# Shaping a minibinder against CutA

The starting design is a 94-residue minibinder that lays a four-stranded sheet against the divalent-cation tolerance protein CutA from Moorena sp. SIO4G3. Every structure and binding effect described here comes from computational prediction, not from experiment.

Target sequence: MKLYYVTLNTTEEASKISKALLEQKLAVCTNWFPITCAYSWEGKIVEEPETVLIIKTQSGYREEIEQVIAKHITYTNLIAEISPESVNSGFMEWLNKDVYPKA

Starting binder: GRWIIPIRELAGGQYKMTLAKESPQGGRVRIIIIFDSEGRIRSVTIALENPEKISPEIVEQAERIKEEVLERNPEFKSLEELIEEVRRILEEFN

Predicted starting complex, target first:
């Protein structure tokens, strides 16, 4: 399986991207949650809300997933592909019912 | 609250300016402006956190600020010009 860790500016972006991915069968399920982003501005640390979207899918969908994300946001932010070392077999069986690895 | 204006550099030579106002009840309105190094605006997005705690007046202010930022967009030639004009627009609402 593959996980995608995606940082976004708003929860609405996460919801819209999730819907698009699920409708196109590019993901089996997604999670999202609010985070705090910290960065420097004029010598001070600024804290601002952001959203993480976790995408659960199989190998072979990276380009299609990135294209869907690019249709919903106008900026470049983190899209990290994560290959888990291991995943419990019951979850893998469930995942394989809806989305299967591509070449 | 008052509108605050942090700016962050993004990947690919892009920038994010976030105009934010918090309500006393804990709601937040954000106007997120994505722009490039030449001050060209790529998008302006309004985001609400805990919208039930945000007065309609604050949301209407955000909509008007967004409209003014987009109307003045075609003539910016630098980051500094964009930033200064946004600050000037906000003075009308502070």
């Amino acid at each position: 399986m593959k996980l995608y860790y995606v940082t976004l500016n708003t929860t609405e972006e996460a919801s819209k991207i999730s819907k698009a991915l699920l409708e196109q069968k590019l993901a089996v399920c997604t999670n999202w949650f609010p985070i705090t982003c910290a960065y420097s501005w004029e010598g001070k640390i600024v804290e601002e809300p952001e959203t993480v979207l976790i995408i659960k899918t199989q190998s072979g969908y990276r380009e299609e997933i990135e294209q869907v994300i690019a249709k919903h946001i106008t900026y470049t932010n983190l899209i990290a592909e994560i290959s888990p070392e291991s995943v419990n077999s019951g979850f893998m069986e469930w995942l394989n019912k809806d989305v299967y690895p591509k070449a | 609250g008052r509108w605050i204006i942090p700016i962050r550099e993004l990947a690919g030579g892009q920038y994010k300016m976030t105009l934010a106002k918090e309500s006393p009840q804990g709601g937040r309105v954000r106007i997120i402006i994505i722009f490039d190094s030449e001050g060209r605006i790529r998008s302006v997005t309004i985001a609400l956190e805990n919208p039930e705690k945000i007065s309609p007046e604050i949301v209407e202010q955000a909509e008007r600020i967004k409209e003014e930022v987009l109307e003045r967009n075609p003539e910016f030639k630098s980051l500094e010009e964009l930033i200064e004009e946004v600050r000037r627009i906000l003075e009308e609402f502070n």

On the binder's first strand, P6 rests against target Y39, W41 and V46, while R8 lies along Y39 and forms a salt bridge with E50. Binder K16, T18 and R30 make a polar network with target N9, E48, P49 and E50, flanked by binder R28 on P49 and I32 on N9. Binder A11, I34 and S43 meet target T76, Y75 and T74, respectively, and binder R87 on the second helix pairs with target E42.

Each mutant is made from the best design so far, called the parent, and compared with it. All substitutions are in the binder.

## The first strand and target W41

Problem: Say whether I5->L + I7->V is predicted to hurt or help binding.

Solution: It helps. Both first-strand isoleucines only graze the target. Now L5 makes a backbone hydrogen bond to target W41, and V7 sits against that tryptophan. The reshaped side chains may let the strand settle closer, though their separate effects are unknown. This mutant becomes the parent.

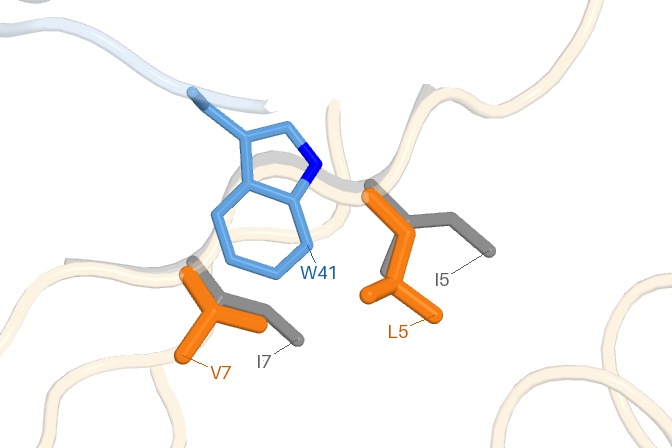
I5->L and I7->V beside target W41, with old side chains in gray, new ones in orange and target residues in blue. The close-ups each come from a single predicted structure, whose polar contacts are dashed; a bond that most other predictions lack is treated as absent in the text.

Problem: I'm curious whether P6->A leaves the target bound more firmly than the parent does in the model.

Solution: Yes, far more firmly. Alanine touches the same target residues as proline, Y39, W41 and V46, and neighboring binder L5 now nestles against W41 too. Proline restricts the backbone and lacks an amide hydrogen, so alanine probably allows a more regular strand while staying small enough to fit. The substitution is carried forward.

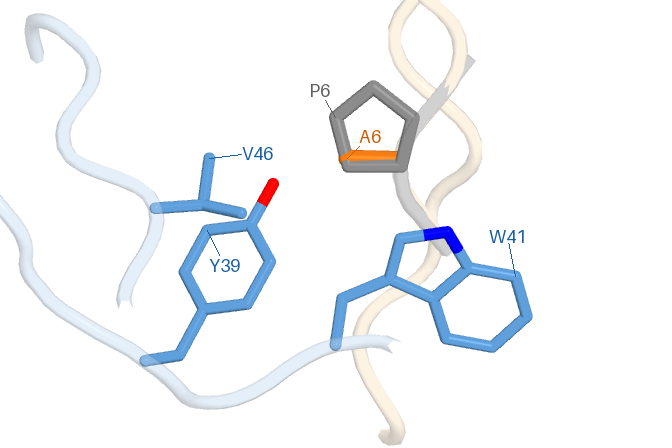
P6->A with target Y39, W41 and V46.

Problem: Is V7->Y expected to improve binding, or is it a liability?

Solution: It's a major liability. Tyrosine lies against target W41 just as valine does, so the contacts do not explain the drop. The larger ring may suit this spot less well than a compact aliphatic group. The parent keeps V7.

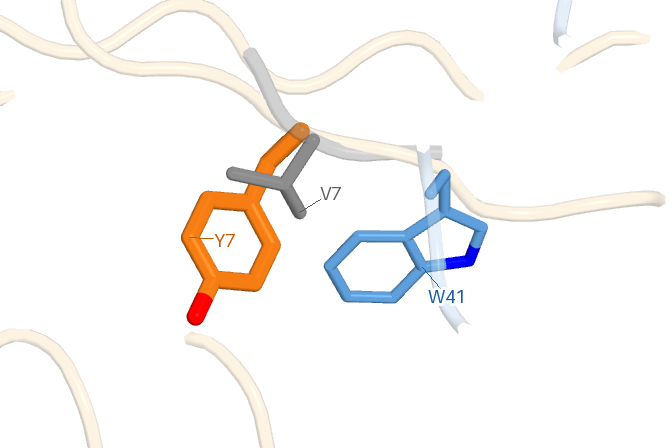
V7->Y next to target W41.

## The sheet facing target N9 and Y75

Problem: Is this binder's predicted binding improved by Q14->E + I83->V?

Solution: It appears so. On the second strand, E14 keeps glutamine's contact with target Y75 and hydrogen bond to T76, and adds a bond to the T76 backbone, a natural partner for a carboxylate. On the second helix, V83 leans on target W41, which isoleucine only brushes.

Binder L79 also reaches W41 and binder R30 settles against target E48, while binder I32 eases away from target N9. Either substitution could be responsible for the gain, and both enter the new parent.

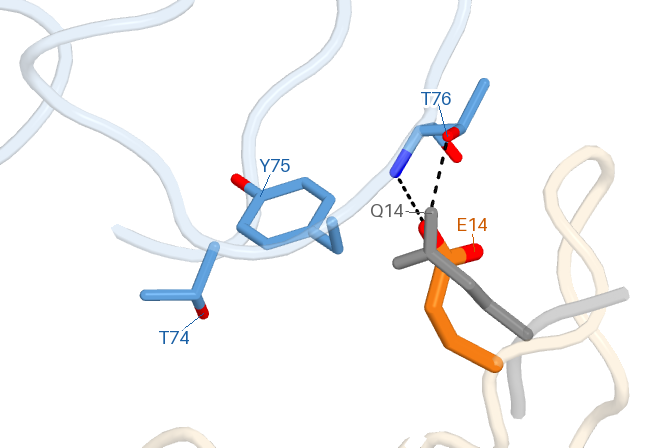
Q14->E with target T74, Y75 and T76.

Problem: Does I32->S improve predicted binding to the target?

Solution: No, it makes binding much worse. On the third strand, I32 only skims target N9 and T10, and serine has no lasting contact. The larger changes lie nearby: binder K16 loses its salt bridge to target E50, and binder T18 and R28 no longer rest on target E48 and P49. Isoleucine may hold these neighbors in place. The parent stands.

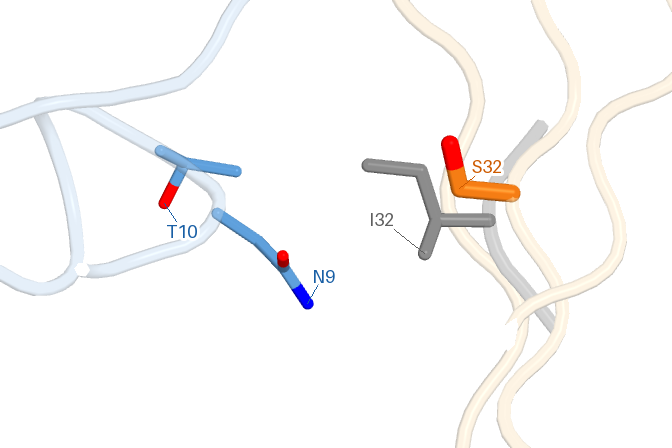
I32->S near target N9 and T10.

Problem: Which better describes the I34->S mutant in the model: a stronger binder than the parent, or a weaker one?

Solution: A much weaker one. Third-strand I34 presses against target Y75, whereas serine hardly reaches T74 or Y75. Binder L10 and E14 also lose Y75, and binder R28 loses target P49. The tyrosine seems to need a hydrophobic cradle that a small polar residue cannot complete. I34 stays.

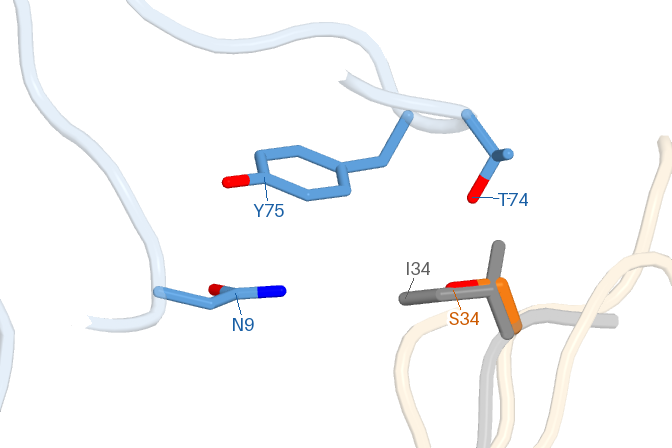
I34->S with target N9, T74 and Y75.

Problem: Say whether I32->V + R42->K is predicted to hurt or help binding.

Solution: It hurts. Valine keeps only a faint touch on target N9. On the fourth strand, the parent's R42 lies against target T74 and hydrogen-bonds to its backbone, but lysine merely grazes it. Binder R30 also slips off target E48. Charge alone evidently does not reproduce arginine's contacts, though the shorter side chain at 32 may share the blame. Neither substitution is kept.

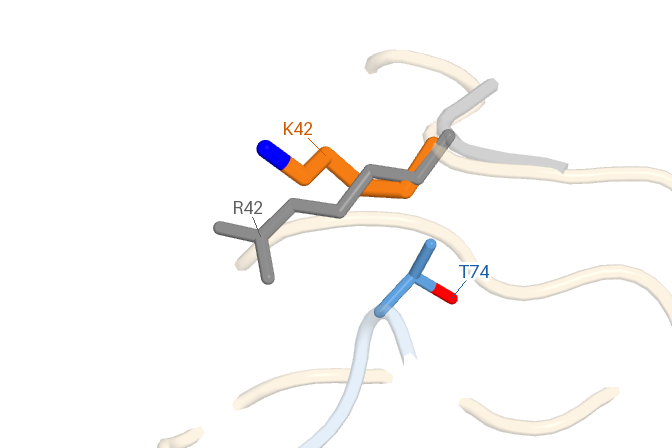
R42->K beside target T74.

Problem: I'm curious whether I32->D + V83->I is expected to hold the target more firmly than the parent does.

Solution: No, far less firmly. Aspartate scarcely meets target N9, and restoring I83 loosens the contact with target W41. Binder R30 loses both its packing and its salt bridge with target E48, and binder R42 loses its bond to the target T74 backbone. A new negative charge might distract R30 from its partner, but the two substitutions are not separated here. The parent is unchanged.

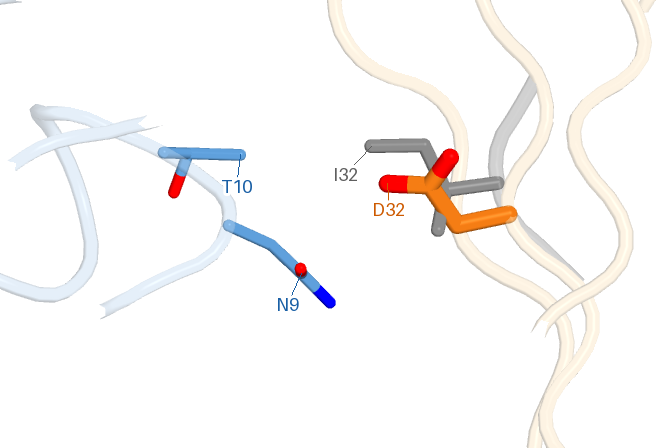
I32->D near target N9 and T10.

## The loop beside target T76 and the neighboring sheet

Problem: Is G12->Y predicted to improve binding, or is it a liability?

Solution: Neither; it's about neutral. The loop glycine is marginally in touch with target T76, and tyrosine finds no steady partner. Binder K16 loses its packing against target N9, and binder L79 against target W41, at no clear cost. The ring probably lies outside the interface, and the parent keeps G12.

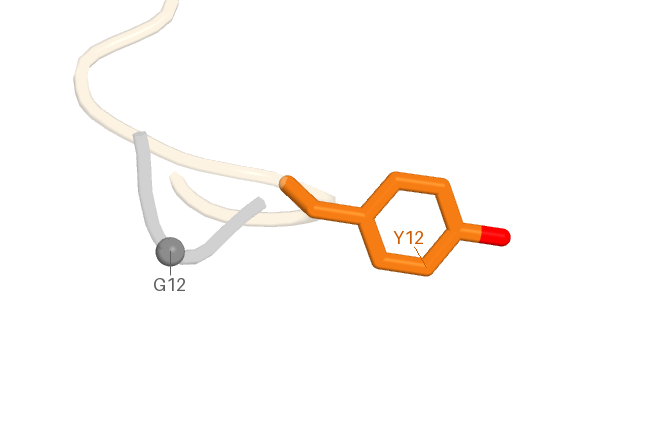
G12->Y, with the old binder laid onto the new pose and no target residue close enough to draw.

Problem: Is this binder improved by A11->D + I32->L, according to the prediction?

Solution: It appears not; binding worsens sharply. Loop residue A11 sits against target T76, while aspartate contacts N77 instead. Leucine, like isoleucine, only brushes target N9 and T10. Binder R8 gains target C37, but binder R28, R30 and R42 give up contacts with target P49, E48 and T74, respectively. A charged loop residue or different branching at 32 could each shift the sheet. Both are dropped.

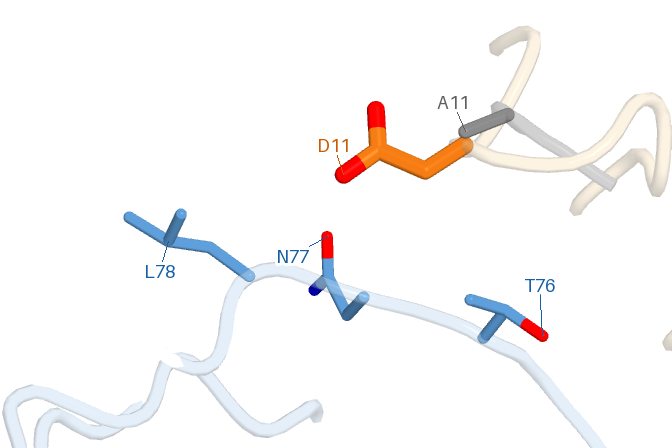
A11->D with target T76, N77 and L78.

Problem: Does I32->R improve modelled binding to the target?

Solution: No, it makes binding much worse. Arginine does more directly than isoleucine, lying against target N9 and hydrogen-bonding to the backbone of P49. Yet binder A6, K16 and R28 lose their packing with target Y39, N9 and P49, respectively. The long side chain seems to win its contacts at the expense of the wider fit. I32 is retained.

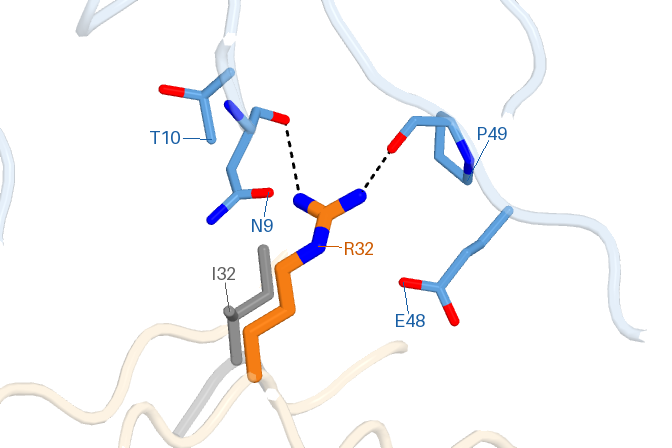
I32->R with target N9, T10, E48 and P49.

Problem: Which better describes A11->T + L79->A: a stronger predicted binder than the parent, or a weaker one?

Solution: A weaker one. Threonine makes less contact with target T76 than alanine does, and shortening L79 on the second helix removes its contact with target W41. Binder R30 also lifts off target E48, and binder R42 loses its bond to target T74. Both ends of the interface loosen, so neither substitution can be singled out. The parent stays.

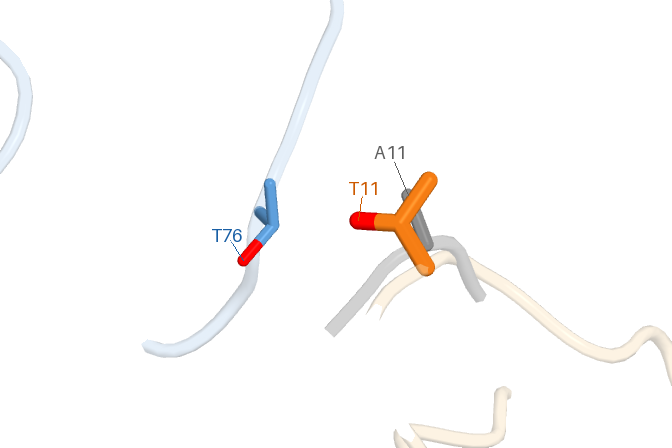
A11->T beside target T76.

## Contacts across the four strands

Problem: Say whether S43->Q + A47->V is expected to hurt or help binding.

Solution: It hurts. Locally the fourth strand changes little: glutamine preserves serine's hydrogen bond and contact with target T74, and valine, like alanine, only skims target T10. Farther off, binder T18 and R30 lose their packing against target E48, and R30 loses its bond to the target N9 backbone. The added bulk may tilt the sheet. Neither substitution goes forward.

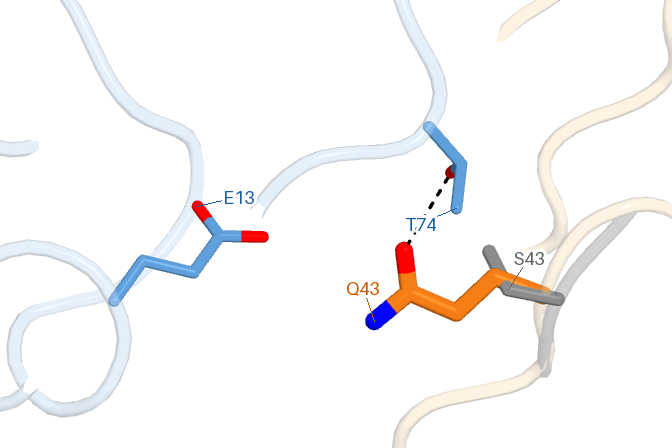
S43->Q with target E13 and T74.

Problem: I'm curious whether L5->Q + I34->T binds the target more firmly than the parent in the model.

Solution: No, far less firmly. Glutamine keeps the backbone hydrogen bond to target W41 but loses leucine's side-chain contact. Threonine still meets target Y75, and binder I32 regains target N9. However, binder R30 loses its packing and salt bridge with target E48, and binder S43 sits less snugly on target T74. Polar groups probably suit these aromatic patches poorly, though each one's share is unknown. The parent is kept.

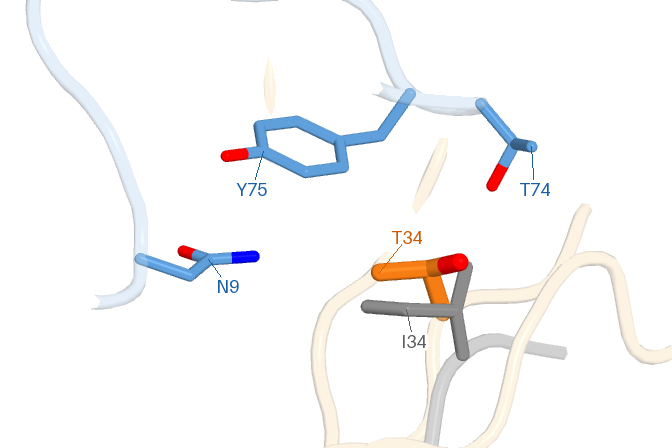
I34->T with target N9, T74 and Y75.

Problem: Is G12->N + T18->V predicted to improve binding, or is it a liability?

Solution: It's a liability. Asparagine, like glycine, hardly meets target T76. On the second strand, valine still lies against target E48 but lacks the hydroxyl with which threonine hydrogen-bonds to it. Binder R30 loses packing against E48, and binder L10 and E14 lose target Y75. The missing bond is a plausible cause, although the loop change may contribute. Both are discarded.

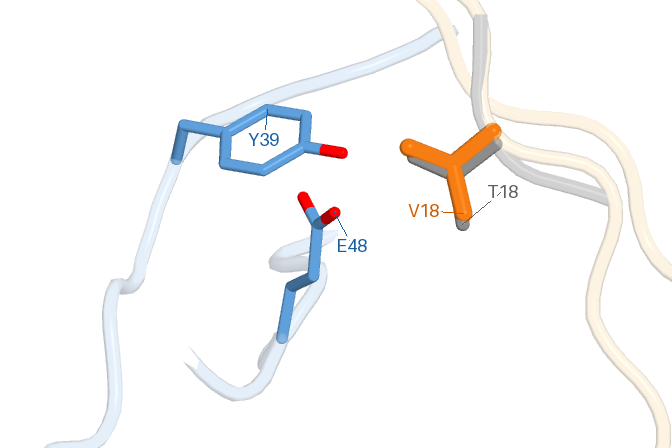
T18->V with target Y39 and E48.

Problem: Is this binder's computed binding improved by R8->L + A11->V?

Solution: It appears not; binding worsens greatly. The mutant cannot be placed reliably on the target, so its contacts are unknown. In the parent, R8 lies along target Y39 and pairs with E50, while A11 rests on target T76. Leucine cannot form that salt bridge and valine may crowd the loop, but these explanations are tentative. The parent remains.

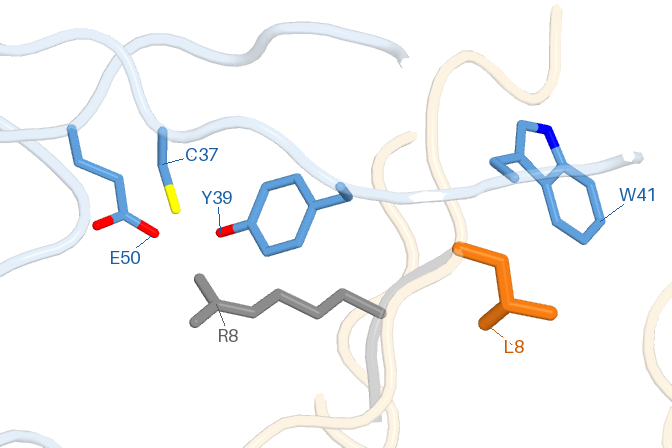
R8->L with target C37, Y39, W41 and E50.

Problem: Does I32->N improve predicted binding to the target?

Solution: No, it makes binding much worse. Asparagine gives up isoleucine's light touch on target N9 and T10. As with serine, binder K16 loses its salt bridge to target E50, and binder T18 and R28 lose packing against target E48 and P49. This again suggests that isoleucine's shape supports the surrounding network. I32 stays.

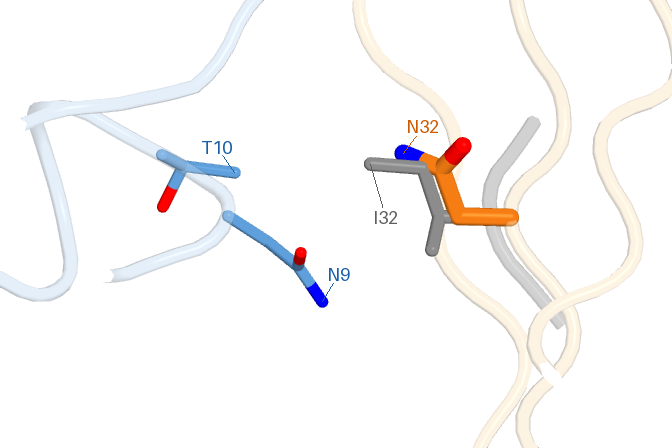
I32->N near target N9 and T10.

## What CutA wants from a binder

The best design carries I5->L + P6->A + I7->V + Q14->E + I83->V. It is predicted to bind far better than the start, with a confidently modelled interface.

Final binder: GRWILAVRELAGGEYKMTLAKESPQGGRVRIIIIFDSEGRIRSVTIALENPEKISPEIVEQAERIKEEVLERNPEFKSLEELVEEVRRILEEFN

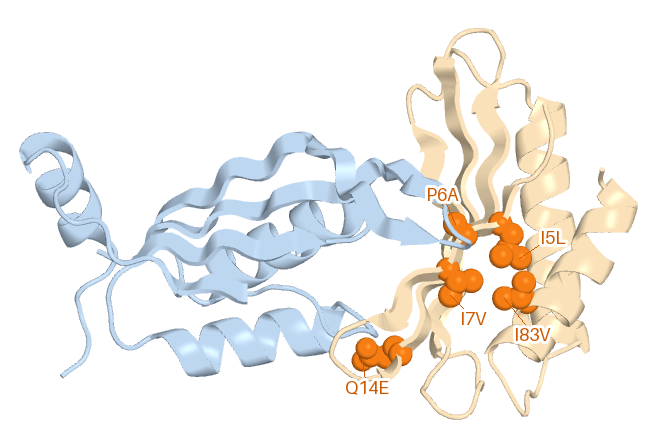
The whole final complex, with the target in pale blue, the binder in pale orange and side chains that differ from the start as orange spheres.

Around target W41, the predictions favor aliphatic side chains of modest size: binder L5, A6, V7, L79 and V83. Alanine in place of proline at 6 gives the clearest single gain, and tyrosine at 7 is best avoided.

At target T74, Y75 and T76, they favor a hydrophobic cradle from binder L10 and I34, a small A11, and hydrogen bonds from E14, R42 and S43. Serine at 34 is costly, while tyrosine at nearby 12 makes little difference.

Facing the acidic target residues E48 and E50, they favor keeping binder R8, K16 and R30 positively charged, along with the hydroxyl of T18, although these preferences rest on contacts and paired substitutions. Beside this network, they favor isoleucine at binder position 32. It has little direct contact with the target, yet every mutant that replaces it fares worse, even when the replacement adds contacts of its own.